A glutamate near the end of a helix marks this site on acylphosphatase from Planctomycetia, with a loop, a short strand and a stretch near the chain's end alongside. The binder is a nanobody, numbered sequentially rather than by an antibody scheme. Every structure and binding outcome here comes from computation, not measurement.

Target: MANSLQCRVVHFEGTVQGVGFRYTTRGIAEDFSVAGFVRNLRDGRVEVVVQGEPNEVERFLRAVEDRLGHYITAKSEDFVSPAADLTSFEIRC

Starting binder: EVQLVESGGGVVQPGGSLRLSCVASRILSSIYSIAWYRQTPGNQRDWLATIKRRGATLYADSVKGRFTVSRDNAKNTVYLQMNSLRPEDTALYYCRDIREQYWGQGTLVTVSS

Predicted starting complex, target first:
């Protein structure tokens, strides 16, 4: 699993803003070898961009959904090209 | 606000090893996730590695397998162990807390016969 990076863009809908979603997501990322960011979108969604080995990305996203699932009513995902400038996991505006 | 001081640079032959240190300048400051970078004159800083507060690590492909980042939270210190050094590793090396925009003076590594 040494050479392949996956980058996934995930949008969460629901009561996802104003509930500590971003802060909790960054905290969850502390346990995973993933890079990326989480931010609020103007339309009320939360965007998570996450990059790492495919299994690590999947485990991270599952942890997010396990912890925050009661706020989430819908999710969409896209795969995008890995970015070289993702070097940690942050909250973005 | 955390200020970090890099040390441990020096002159080493190809194939050699060095261990760099990244120490918080104020003893009561906690460090967060720490990233290592390097820079040659006229170029942007290149990211090398990140160690997260709870120990998870990320590496650039160019150093994976040769460099190891580690942390000692009791000493508020992060280390970069560099093995199998090559002339192209010659650079000024910096560490940075990812929450901060400050750069220290760096520590110079020269790999030369």
């Amino acid at each position: 699993m040494a050479n392949s990076l996956q980058c996934r863009v995930v949008h969460f809908e629901g009561t996802v803003q104003g509930v500590g979603f971003r802060y909790t997501t960054r905290g969850i990322a502390e346990d995973f070898s993933v890079a990326g960011f989480v931010r609020n979108l103007r339309d009320g969604r939360v965007e998570v961009v996450v990059q790492g080995e495919p299994n690590e990305v999947e485990r991270f996203l599952r942890a997010v959904e396990d912890r925050l699932g009661h706020y989430i009513t819908a999710k969409s995902e896209d795969f995008v090209s890995p970015a070289a400038d993702l070097t940690s996991f942050e909250i973005r505006c | 606000e955390v200020q970090l001081v890099e040390s441990g640079g020096g002159v080493v032959q190809p194939g050699g090893s060095l261990r760099l240190s990244c120490v918080a300048s104020r003893i009561l400051s906690s460090i967060y996730s720490i990233a290592w970078y390097r820079q040659t004159p006229g170029n942007q800083r290149d990211w090398l590695a990140t160690i997260k507060r709870r120990g998870a690590t990320l590496y650039a492909d160019s150093v994976k397998g040769r460099f190891t980042v580690s942390r000692d939270n009791a000493k508020n210190t992060v280390y970069l162990q560099m093995n199998s050094l090559r002339p192209e590793d010659t650079a000024l090396y910096y560490c940075r807390d990812i929450r901060e925009q400050y750069w220290g003076q760096g520590t110079l590594v020269t790999v030369s016969s």

That glutamate is the target's E30. The binder meets it and its neighbours mainly through the CDR2 loop, while its framework residue W47 rests against target T87. All mutations are in the binder. Each variant is made from the running best, initially the starting design, and its mutations carry forward only if it does better.

Problem: True or false: with S to L at position 33 and I to K at position 98, predicted binding is weaker than for the running best.

Solution: True, far weaker. In CDR1, binder S33 only grazed target E30, while I98 in CDR3 lay against target S88. The variant has no reliable placement, so the contacts cannot show which mutation is responsible.

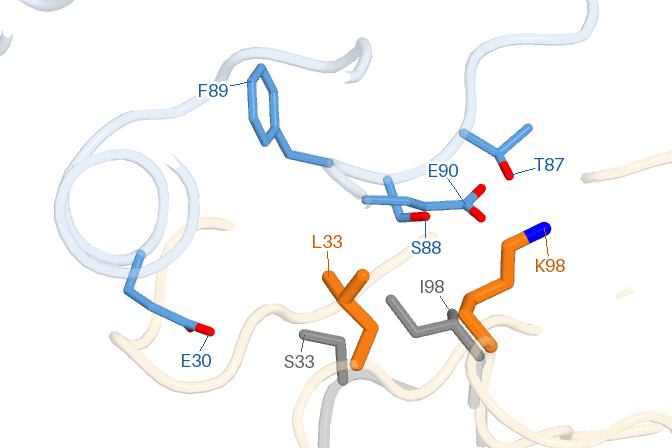
Positions 33 and 98, overlaid on the earlier pose near target E30 and S88, with old side chains gray, new ones orange and target residues blue. The close-ups each come from a single predicted structure, whose polar contacts are dashed; the description keeps to bonds found in a majority of the models.

Problem: Is modelled binding tighter or looser after Y to L at position 32 and T to V at position 50?

Solution: Much looser. Binder Y32 in CDR1 had no lasting contact, but T50 in CDR2 hydrogen-bonded to the backbone of target T87. Valine has threonine's shape without its hydroxyl, which may matter, though the variant's pose is uncertain.

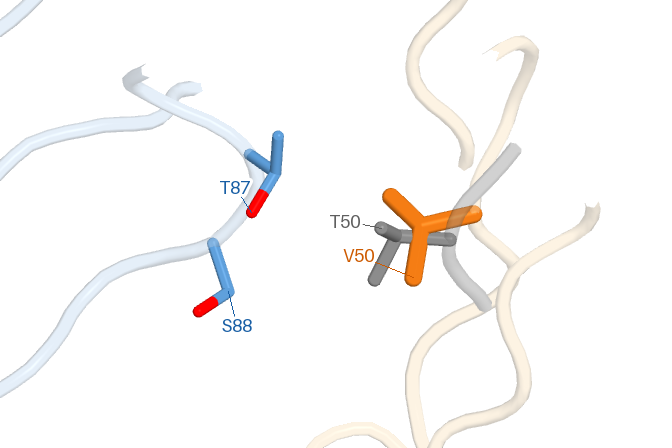
T to V at position 50, beside target T87 and S88.

Problem: Does R to Y at position 54 strengthen predicted binding?

Solution: No, it weakens it. This CDR2 arginine hydrogen-bonded to the backbone of target G27, leaned on E30 and formed a salt bridge with D31. No clear pose emerges with tyrosine, which probably suits this acidic patch less because it is uncharged.

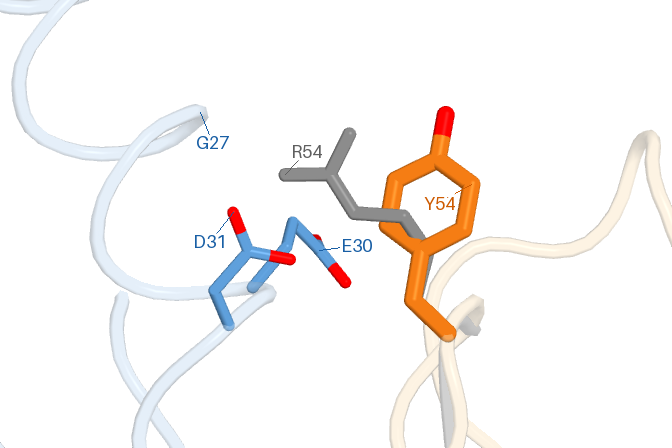
R to Y at position 54, with target G27, E30 and D31.

Problem: Is S to R at position 33, with R to N at position 53, expected to harm or help the complex?

Solution: Harm it, greatly. Binder S33 brushed target E30, and R53 in CDR2 bonded to E30 through its own backbone. Asparagine could in principle keep that bond, and the unsettled pose leaves the loss unexplained.

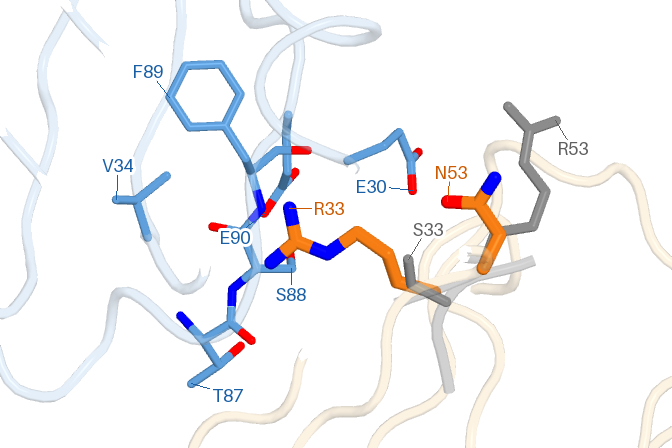
Mutations at 33 and 53, overlaid on the earlier pose near target E30 and T87.

Problem: Predicted gain, loss or no change from K to M at position 52 and I to Q at position 98?

Solution: A large loss, with no dependable pose. Binder K52 in CDR2 lay along target E30 and hydrogen-bonded to the backbone of A29, F32 and V34. Methionine lacks the amino group for such bonds, a plausible cause, although I98's contact with target S88 is also at stake.

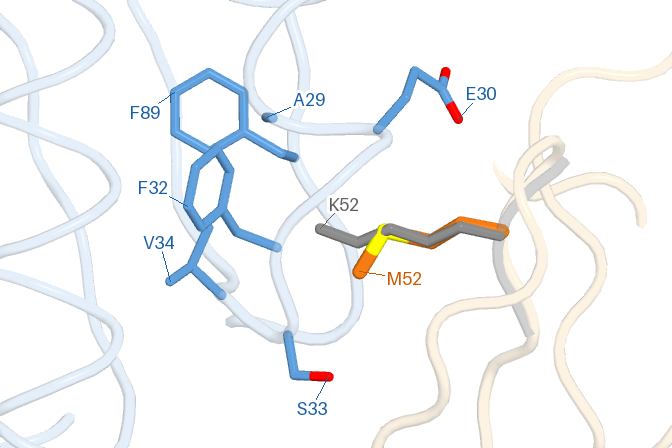
K to M at position 52, overlaid on the earlier pose by target A29, F32 and V34.

Problem: True or false: A to N at position 56 with L to I at position 58 loosens modelled binding.

Solution: True, by a wide margin. In CDR2, A56 sat against target F32, and L58 covered target S33, V34 and A35. A larger polar group or a shifted branch may fit poorly, but the placement is too uncertain to tell.

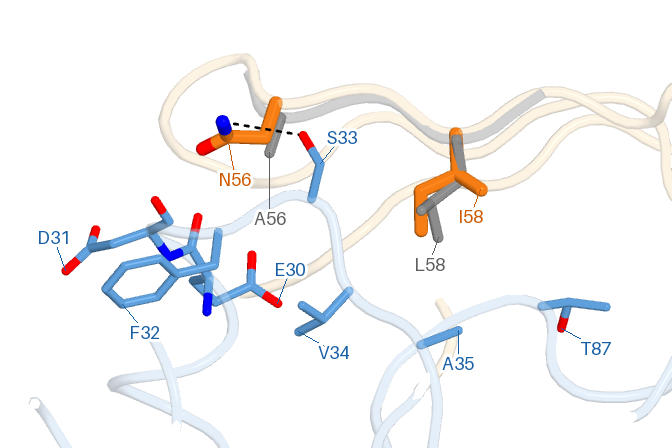
Mutations at 56 and 58, beside target F32, S33, V34 and A35.

Problem: Is predicted binding tighter or looser after R to M at position 54?

Solution: Looser, and the pose is unclear. Methionine is long and flexible like arginine but cannot form the salt bridge to target D31, suggesting that reach alone is not enough.

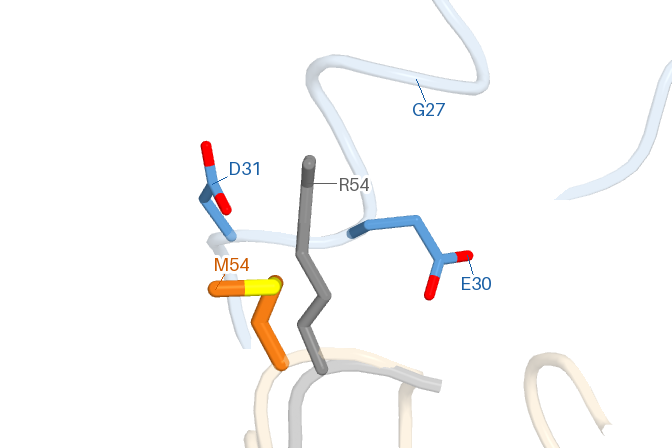
R to M at position 54, with target G27, E30 and D31.

Problem: Does Y to L at position 32, with L to W at position 58, strengthen computed binding?

Solution: No, it becomes far weaker. Binder Y32 had no regular partner, whereas L58 lay across target S33 to A35. Tryptophan may be too bulky there, but the pose is unreliable and position 32 changes too.

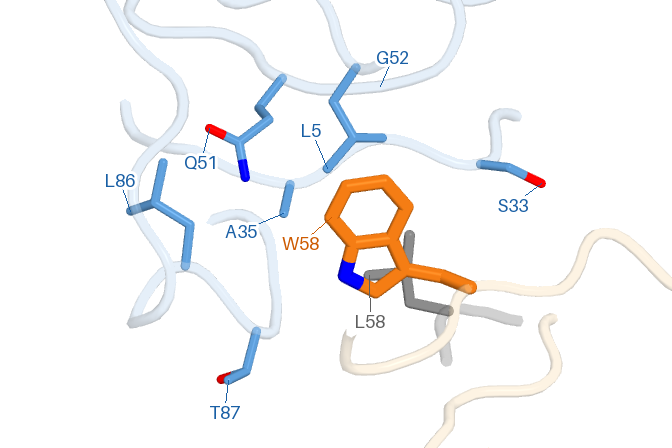
L to W at position 58, near target S33, A35 and T87.

Problem: Is T to L at position 50, with R to Y at position 54, predicted to be harmful or helpful?

Solution: Very harmful, leaving no trustworthy pose. Tyrosine at 54 alone cost less, so leucine probably adds to the damage, perhaps by removing the hydroxyl available to target T87.

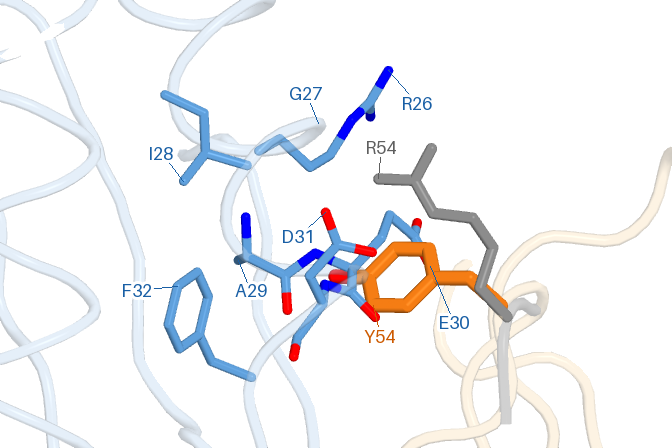
R to Y at position 54, overlaid on the earlier pose by target G27, E30 and D31.

Problem: Modelled gain, loss or no change from Y to R at position 32 and I to D at position 98?

Solution: A gain, and this variant becomes the running best. Binder R32 now lies against target R26 despite their like charges, while D98 gives up isoleucine's contact with target S88. Binder R53 trades its backbone bond to target E30 for a salt bridge, and R54 also pairs with E30. Those bridges may explain the gain, but neither mutation can take sole credit.

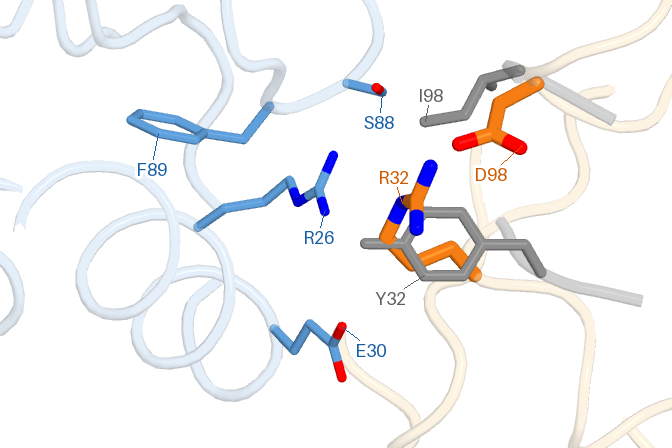
Mutations at 32 and 98, with target R26, E30 and S88.

Problem: True or false: R to N at position 54 with L to Y at position 58 lowers predicted affinity.

Solution: True, sharply, and the binder's placement becomes doubtful. Binder R54 bridged both target E30 and D31, which neutral asparagine cannot do. Tyrosine also adds bulk where L58 met target S33 and V34.

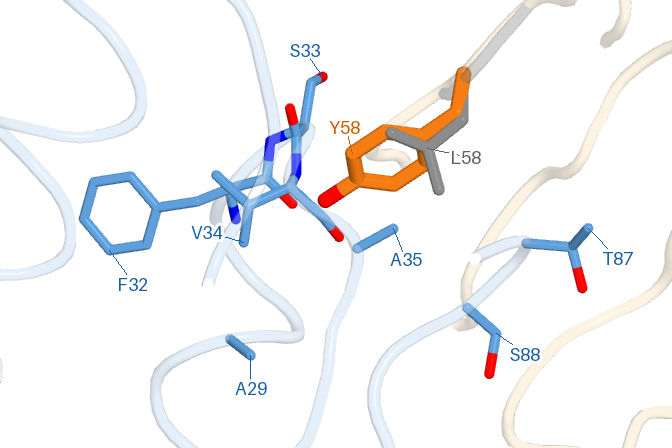
L to Y at position 58, overlaid on the earlier pose by target S33 and V34.

Problem: Is computed binding tighter or looser after R to V at position 54?

Solution: Far looser, with no settled pose. Valine offers neither the reach nor the charge to engage target G27, E30 and D31. Like tyrosine and methionine, it points to a need for positive charge here.

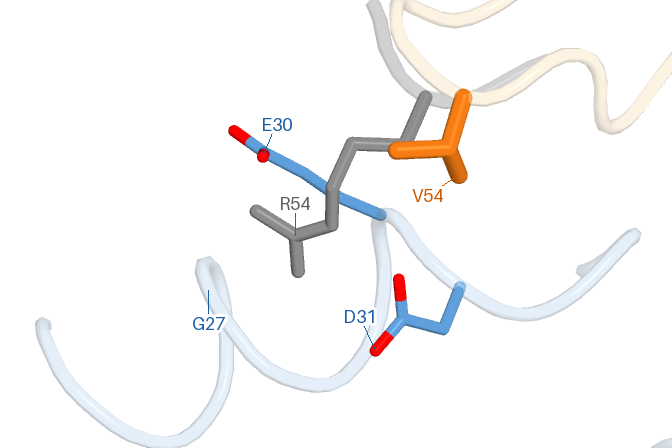
R to V at position 54, with target G27, E30 and D31.

Problem: Does T to F at position 50, with L to A at position 58, strengthen modelled binding?

Solution: No, it weakens it. Binder F50 presses against target V34 and T87 in place of threonine's hydrogen bond, while A58 loses leucine's contacts. New hydrogen bonds join binder S33 and Y37 to target T87, and binder D61 to target S4. These apparently fail to offset the losses, which include binder K52's packing on target E30, A56's on F32, and R54's bond to G27.

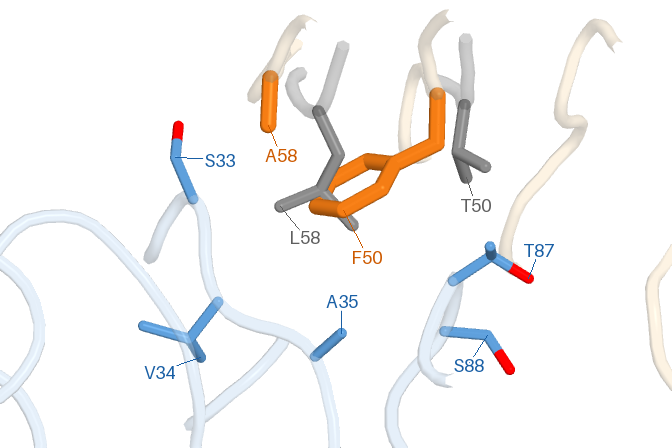
Mutations at 50 and 58, beside target S33, V34 and T87.

Problem: Is T to I at position 50, with L to F at position 58, expected to be harmful or helpful?

Solution: Strongly harmful. Isoleucine has no hydroxyl for target T87, and phenylalanine is bulkier than the leucine that lay on target S33 and V34. Without a credible pose, either could be responsible.

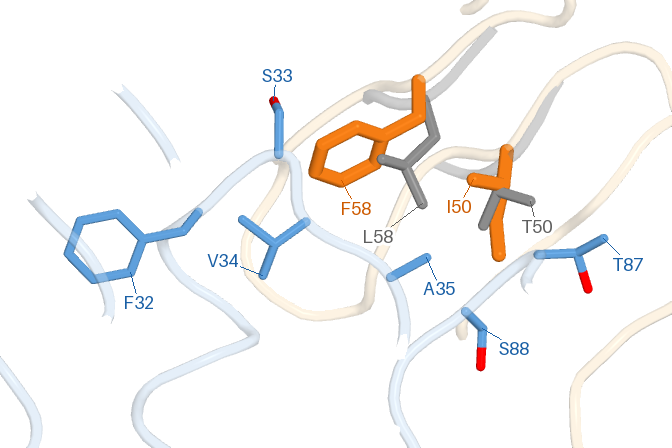
Mutations at 50 and 58, overlaid on the earlier pose near target S33, V34 and T87.

Problem: Predicted gain, loss or no change from S to A at position 33 and D to E at position 98?

Solution: A gain, and both mutations join the running best. Binder position 33 only skims target S88 before and after. Where D98 had no stable partner, E98 hydrogen-bonds to target T87 and rests on S88. Its extra reach may outweigh binder R54's lost bond to target G27, though alanine could also contribute.

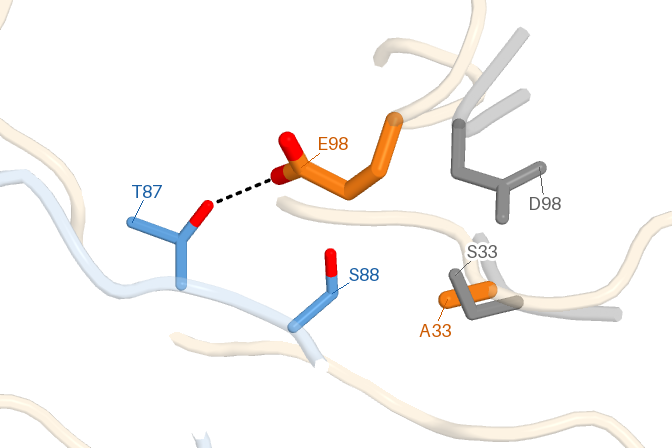
Mutations at 33 and 98, with target T87 and S88.

Problem: True or false: R to E at position 99 weakens modelled binding.

Solution: False; it binds more tightly and becomes the running best. This CDR3 arginine had no consistent contact, but glutamate forms a salt bridge with target R26, and binder R54 regains its bond to target G27. This lone mutation earns the credit, probably by matching R26 with an opposite charge.

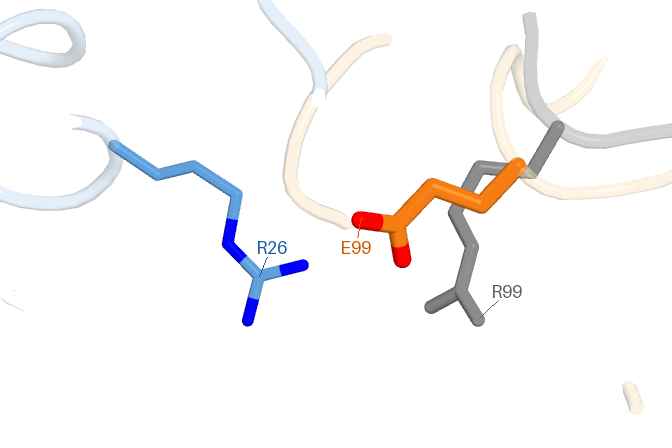
R to E at position 99, with target R26.

Problem: Is predicted binding tighter or looser after A to V at position 56 and T to Y at position 57?

Solution: Looser. Binder V56 touches target D31 as well as F32, and Y57 keeps threonine's backbone bond to target S33. However, binder R54 loses its bond to target G27 and L58 loses contact with A35, so the added bulk may nudge CDR2 out of place.

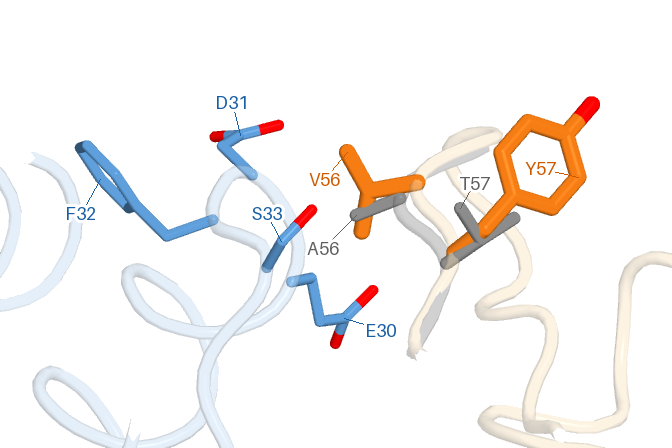
Mutations at 56 and 57, beside target D31, F32 and S33.

Problem: Does R to Y at position 32, with E to D at position 98, strengthen computed binding?

Solution: No, it stays about the same, and the running best stands. Binder R32 had a salt bridge to target E30 but a like charge beside R26. Y32 lies against both and bonds to R26's backbone. Binder D98 trades the bond to target T87 for one to S88 and a salt bridge with R26, while R54 loses its bridge to E30. The exchanges seem to cancel.

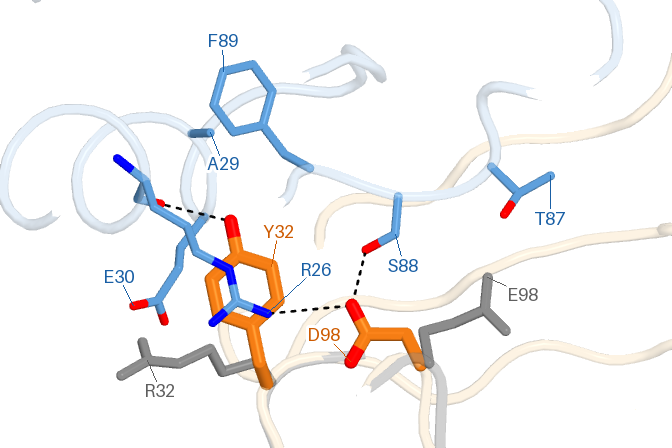
Mutations at 32 and 98, with target R26, E30, T87 and S88.

The best design overall carries R32, A33, E98 and E99. It is predicted to bind far better than the start, with a confidently modelled interface.

Final binder: EVQLVESGGGVVQPGGSLRLSCVASRILSSIRAIAWYRQTPGNQRDWLATIKRRGATLYADSVKGRFTVSRDNAKNTVYLQMNSLRPEDTALYYCRDEEEQYWGQGTLVTVSS

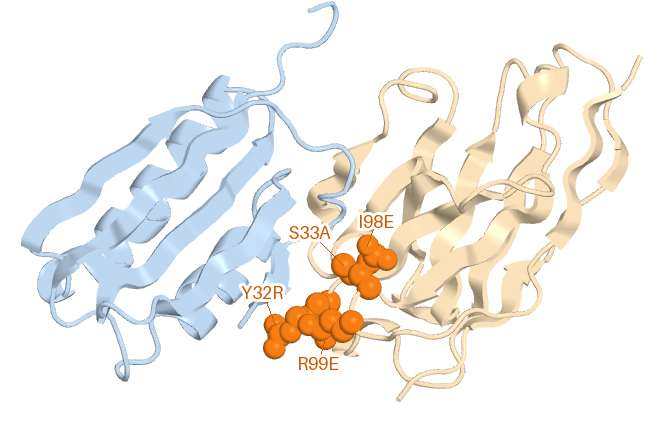
The final complex, target pale blue and binder pale orange, with side chains that differ from the start as orange spheres.

The predictions favor a binder that matches both charges on the target's helix: arginines at binder positions 53 and 54 facing target E30 and D31, and glutamate at 99 facing target R26. Binder position 54 is the clearest case, since every uncharged replacement tested alone does worse. They also favor an acidic side chain at binder position 98, near target T87 and S88, while arginine with E98 and tyrosine with D98 serve about equally at position 32.

The rest of CDR2 appears best preserved: lysine at 52 for the target's backbone around F32, threonine at 50 for target T87, small alanine at 56 against target F32, and leucine at 58 across target S33 to A35. These positions were changed only in pairs, so their individual needs are less certain. The predictions argue against stripping CDR2 of its positive charges or hydrogen bond donors, and against crowding it with larger side chains.